# Minibinder edits against a pyridoxamine 5'-phosphate oxidase family protein

The target was a pyridoxamine 5'-phosphate oxidase family protein.

Target sequence: MDESRTGSPQRRGRRIMMSDAEVDSFLREQKTCRVATVSPNGRPHVGALWFAWDGGSLWLYSITRSRRWSDLRKDPRISVVVDSGESYDELRGVELSGSAVFVGEAPRTGEPCPELAEAERIFPVKNFGIEEMPHDGRHAWIRLTPDSIVSWDFRKL

Starting binder sequence: MSDKEKIKELLKDLAEALEDPDNDDVESMLINQVIVFFAELAKKRGISKGVSLEIIDKKDSFRFILKETDKNPKLRKEFEIPKISSLSN

Nothing was measured in the lab; every structure and outcome was a computational prediction.

Trial 1. Predicted engagement of the target by the D20N+S28Y variant waned sharply. In the starting binder, Ser28 on helix 2 lay against target Ile63 and hydrogen-bonded to target His139, while loop residue Asp20 only grazed target Arg65. The variant could not be placed reliably on the target. A tyrosine ring may have been too bulky for the serine's site, although the edits were not separated. The starting design remained the parent sequence.

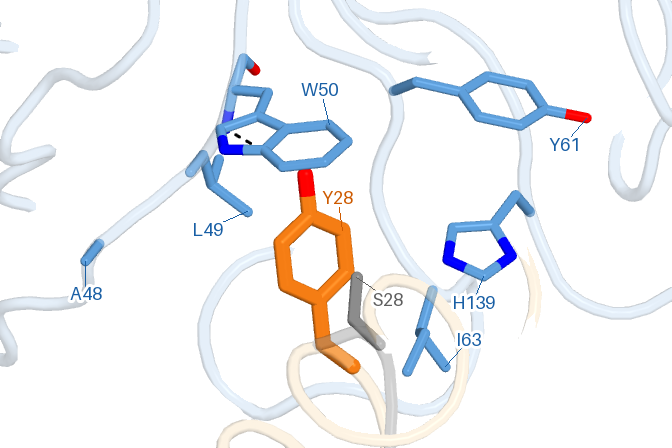
S28Y, with the old side chain in gray, the new one in orange, and target residues including Trp50, Ile63 and His139 in blue. Throughout, dashed lines are the polar contacts of just the one model drawn; some don't hold up in repeat predictions, and the text doesn't count them.

Trial 2. S28E+S48T, applied to this binder, yielded a tighter predicted binder. Glu28 kept the serine's contacts and also reached target Leu49, hydrogen-bonded to the backbone of target Ile63 and formed a salt bridge with target Arg68. A long acidic side chain appeared to suit this cluster of hydrogen-bond donors and positive charge. In a binder loop, Thr48 made a backbone-to-backbone hydrogen bond with target Glu131, which Ser48 had only brushed, so either edit could have contributed. Elsewhere, binder Asp25 gained a hydrogen bond to target His45, while binder Leu18 and Ile31 drew away from target Arg138, and Ile31 also from target Asp136. Both edits were carried forward.

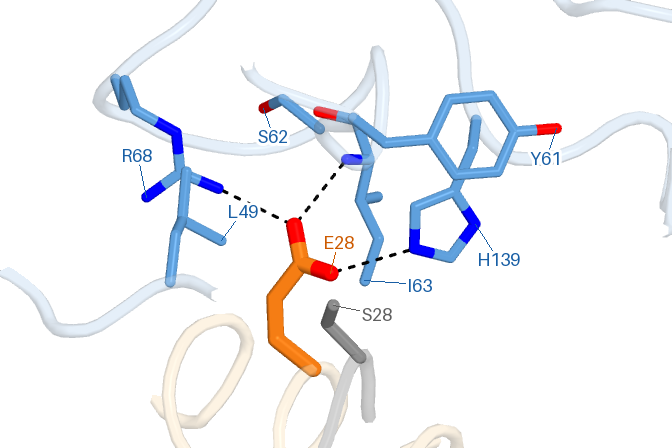
S28E with target Leu49, Ile63, Arg68 and His139.

Trial 3. For the E27D+E28D variant, the computed strength of binding shrank greatly. Both helix 2 residues kept their charge but became one carbon shorter. Asp28 retained the contacts of Glu28 in this model, whereas Asp27 stayed against target Ile63 but lost the salt bridges to target Arg65 and Arg138. This suggested that reach mattered as well as charge. The parent sequence was kept.

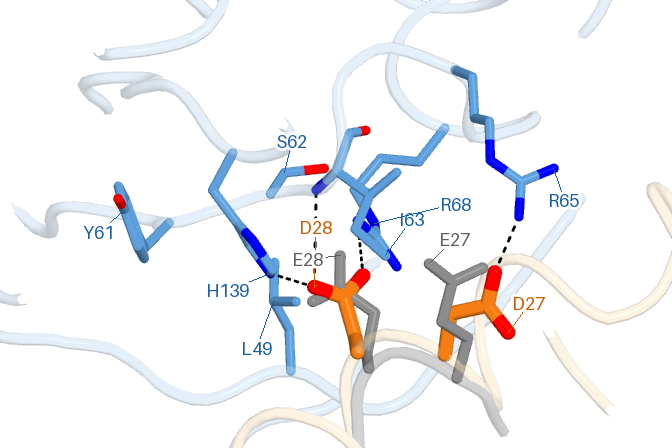
E27D+E28D with target Ile63, Arg65, Arg68 and His139.

Trial 4. Basically, E28A+I31V pushed predicted binding far downward. Alanine removed the carboxylate that had linked binder position 28 to target Arg68, His139 and the Ile63 backbone. Valine shortened binder Ile31, which had rested on target His139 a helical turn away. No dependable bound arrangement emerged, so a loss of grip around His139 could only be inferred from the old contacts. Neither edit was kept.

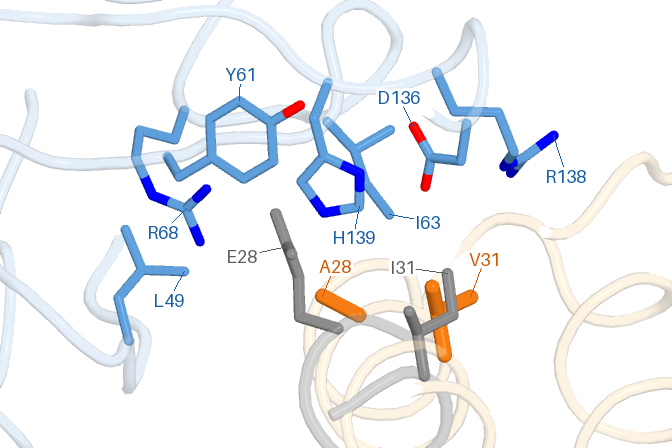
E28A+I31V with target Ile63, Arg68, Arg138 and His139.

Trial 5. The E27A+E28M variant's predicted affinity for the target decreased steeply. The edits removed the neighboring helix 2 charges that had paired with target Arg65, Arg138 and Arg68, and the binder's position on the target became uncertain. Methionine offered length but no way to form a salt bridge, which probably made it a poor substitute beside this basic patch. The parent sequence stayed as it was.

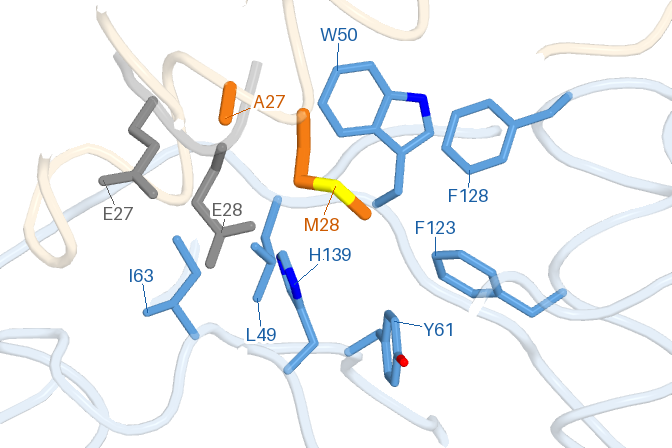
E27A+E28M with target Leu49, Trp50, Ile63 and His139.

Trial 6. Modelled engagement of the target by the D57E+L75G variant intensified. Neither binder position 57, on strand 1, nor position 75, in a loop, was in consistent contact with the target before or after. The one new interaction lay elsewhere, a further hydrogen bond from binder Thr48 to target Glu131. An indirect effect on the binder's fold was possible, but contacts at the edited sites did not explain the gain. Both edits entered the parent sequence.

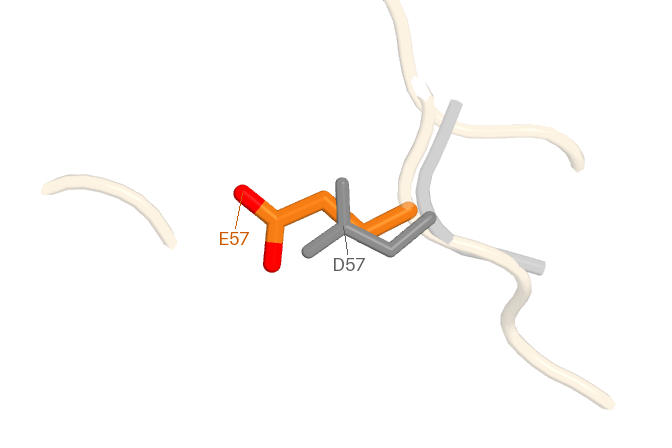
D57E, with no target residue near enough to draw.

Trial 7. E28D, applied alone to the parent sequence, yielded a looser predicted binder. Asp28 still touched target Ile63 and hydrogen-bonded to target His139, but this time it lost the links to target Leu49, Arg68 and the Ile63 backbone. Binder Ile35 gained contact with target Pro134, and binder Thr48 lost its added hydrogen bond. The single edit supported a preference for glutamate's length at position 28. It also suggested that E27D had added to the larger drop in trial 3, although the parent sequences differed. Glu28 was retained.

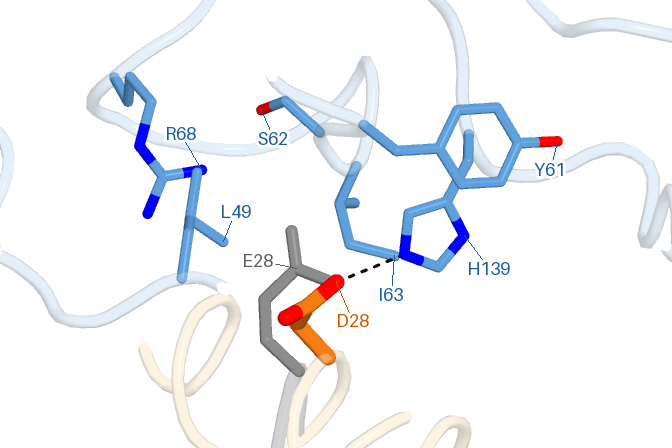
E28D with target Leu49, Ile63, Arg68 and His139.

Trial 8. For the D25N+V36A variant, the expected strength of binding shrank. On helix 2, neutral Asn25 traded the salt bridge with target Arg68 for a hydrogen bond to the backbone of target Val46 and contact with target Gly47. Ala36 still met target Phe128 but, unlike valine, fell short of target Trp50. The binder also gained packing against target Ile130 and Pro134, while losing hydrogen bonds to target Glu131 and the contact between its own Asn32 and target Phe128. The missing charge, the smaller nonpolar surface or both could have been responsible. The edits were dropped.

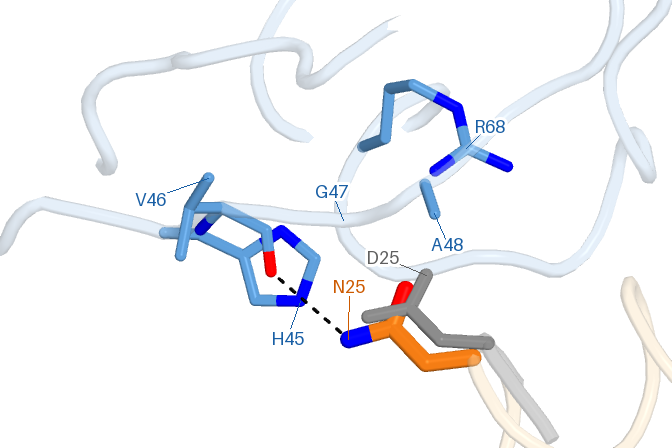
D25N with target His45, Val46, Gly47 and Arg68.

Trial 9. N32S+V51I pushed computed binding a long way downward. Asn32 on helix 2 had lain against the rings of target Trp50 and Phe128, and the smaller serine reached only Trp50. On strand 1, Ile51 settled against target Ile130, which valine had merely skimmed. Binder Lys49 touched target Glu131 but lost its backbone hydrogen bonds to that residue and to target Glu132, and binder Met29 left target Ala48. Both the helix packing and the loop pairing seemed disturbed, though neither edit could be blamed alone. The parent sequence was unchanged.

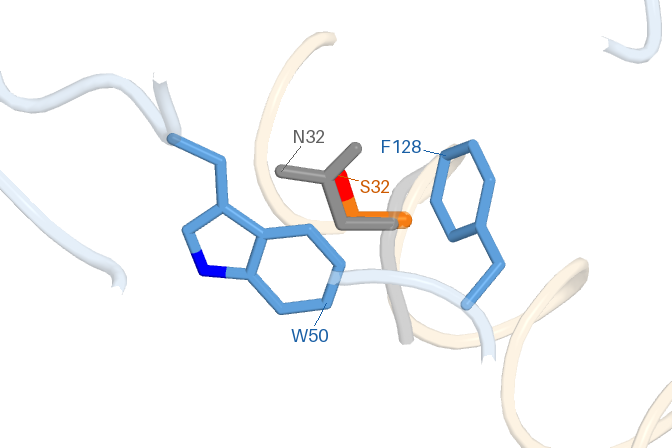
N32S with target Trp50 and Phe128.

Trial 10. The E28L+T48S variant's modelled affinity for the target decreased greatly. Leucine could not reproduce the polar bonds of binder Glu28, and serine restored the starting residue where binder Thr48 had bonded to target Glu131. The predicted complex was too uncertain for new contacts to be read. The result fitted the other nonpolar replacements at position 28, but a cost from T48S could not be excluded. Neither edit was adopted.

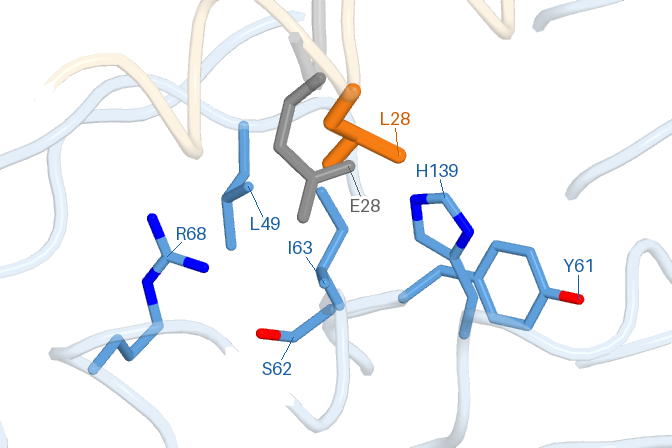
E28L with target Leu49, Ile63, Arg68 and His139.

Trial 11. Predicted engagement of the target by the K77M variant intensified. The edit replaced a positive side chain on binder strand 3 with a nonpolar one. Neither residue made lasting contact with the target, so the gain belonged to this edit but had no explanation in the contacts. K77M joined the parent sequence.

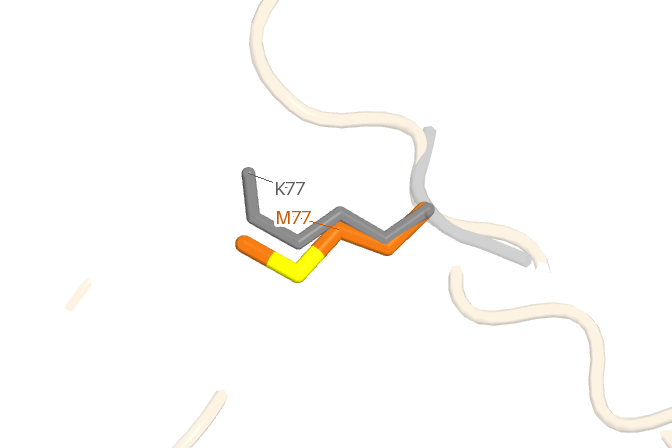
K77M, with no target residue close enough to show.

Trial 12. Q33E+I47V yielded a binder predicted to be about equivalent to the parent sequence. Gln33 on helix 2 had only grazed target Trp50, and Glu33 made no regular contact. Binder loop position 47 stayed off the interface with either side chain. These peripheral sites appeared to tolerate the substitutions, which were not carried forward.

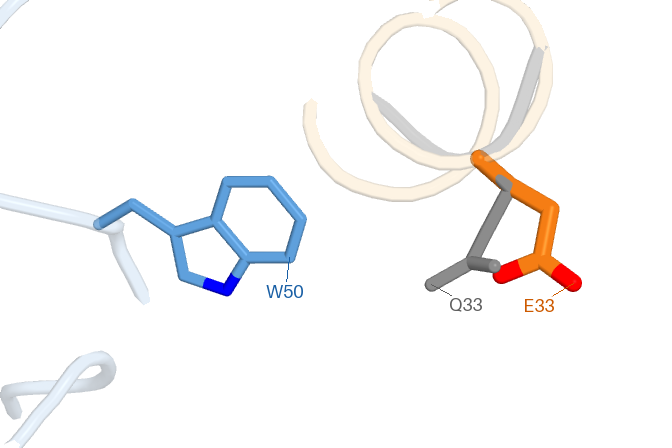
Q33E with target Trp50.

Trial 13. For the E28F+N32F variant, the predicted strength of binding shrank drastically. Large rings replaced binder Glu28, with its polar network, and binder Asn32, which had fitted against target Trp50 and Phe128. No trustworthy placement of the binder resulted. Although the target offered aromatic partners, crowding along helix 2 and the loss of the carboxylate plausibly outweighed any ring packing. The parent sequence was kept.

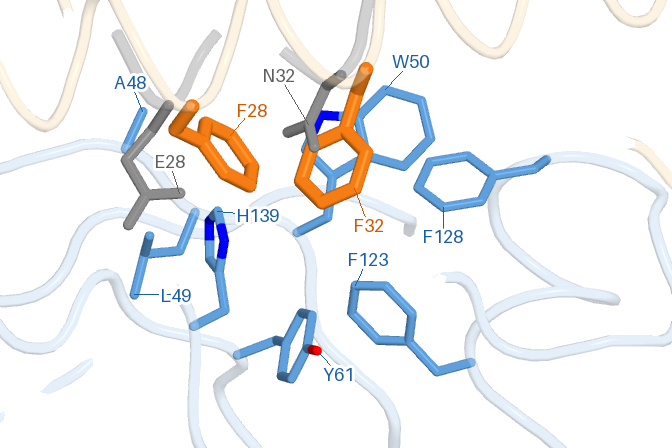
E28F+N32F with target Leu49, Trp50, Phe128 and His139.

Trial 14. Basically, E28H+I35Y pushed expected binding downward. Binder His28 kept the contact with target Leu49 and the hydrogen bond to target His139, but lost the interactions with target Ile63 and Arg68. Farther along helix 2, Tyr35 covered target Pro134 as well as Phe128, while binder Val36 parted from Phe128 and binder Lys43 lost its hydrogen bond to the target Gly129 backbone. Histidine's ability to hydrogen-bond may have made it a partial substitute for glutamate, but its effect was not isolated. Both edits were discarded.

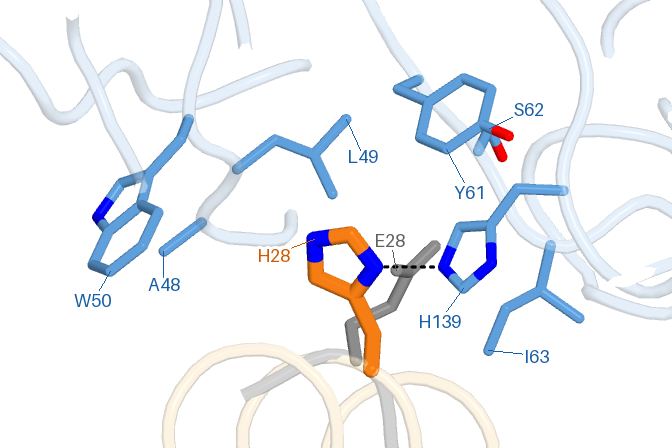
E28H with target Leu49, Ile63 and His139.

Trial 15. The I55L+T69M variant's computed affinity for the target decreased. Ile55 on binder strand 1 had rested against target Arg138, which the differently branched leucine hardly reached. In a binder loop, Met69 made fuller contact with target Glu132 than threonine had. Weaker packing at Arg138 or a nonpolar group beside an acidic residue could have accounted for the decline. Neither edit was kept.

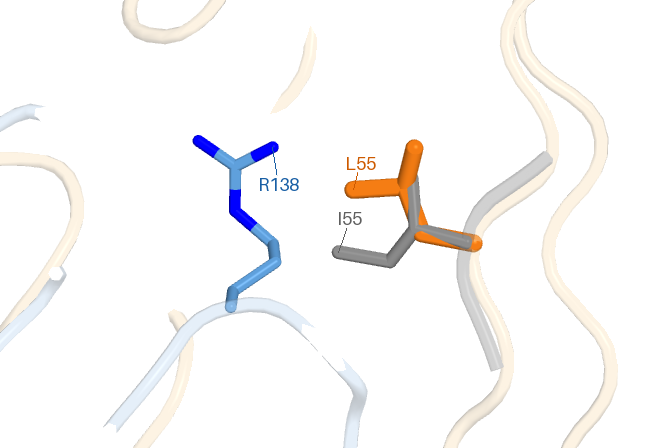
I55L with target Arg138.

The best design overall came from trial 11 and carried S28E+S48T+D57E+L75G+K77M. It was predicted to bind far better than the starting design, and its interface was modelled with confidence.

Final sequence: MSDKEKIKELLKDLAEALEDPDNDDVEEMLINQVIVFFAELAKKRGITKGVSLEIIEKKDSFRFILKETDKNPKGRMEFEIPKISSLSN

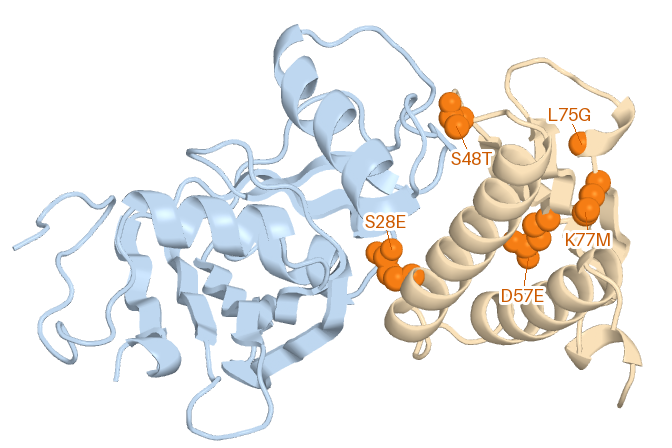
The final complex, with the target in pale blue, the binder in pale orange and side chains that differed from the start as orange spheres.

The predictions favored a binder that presented acidic side chains, on and just before helix 2, to the target's arginines. The clearest preference was for glutamate at binder position 28, where it reached target Leu49, Ile63, Arg68 and His139. Aspartate alone did worse there, as did every paired edit that replaced Glu28. In the final model, binder Asp22, Asp25 and Glu27 paired with target Arg67, Arg68 and Arg138, respectively.

Farther along the helix, the favored design placed medium-sized side chains against the target's rings: binder Ile31 on His139, binder Asn32 and Val36 on Trp50 and Phe128, and binder Ile35 on Phe128. Binder Lys43, Thr48 and Lys49 held the backbone of the target loop from Gly129 to Glu132, and binder Ile55 lay against target Arg138. The predictions argued against shortening or neutralizing the acids at binder positions 25, 27 and 28, putting bulky rings at 28 and 32, or trimming 31, 32 and 36, although most of that evidence came from paired edits. Away from the interface, they also favored Met77 and the combination of Glu57 and Gly75 in the binder, for reasons the contacts did not reveal.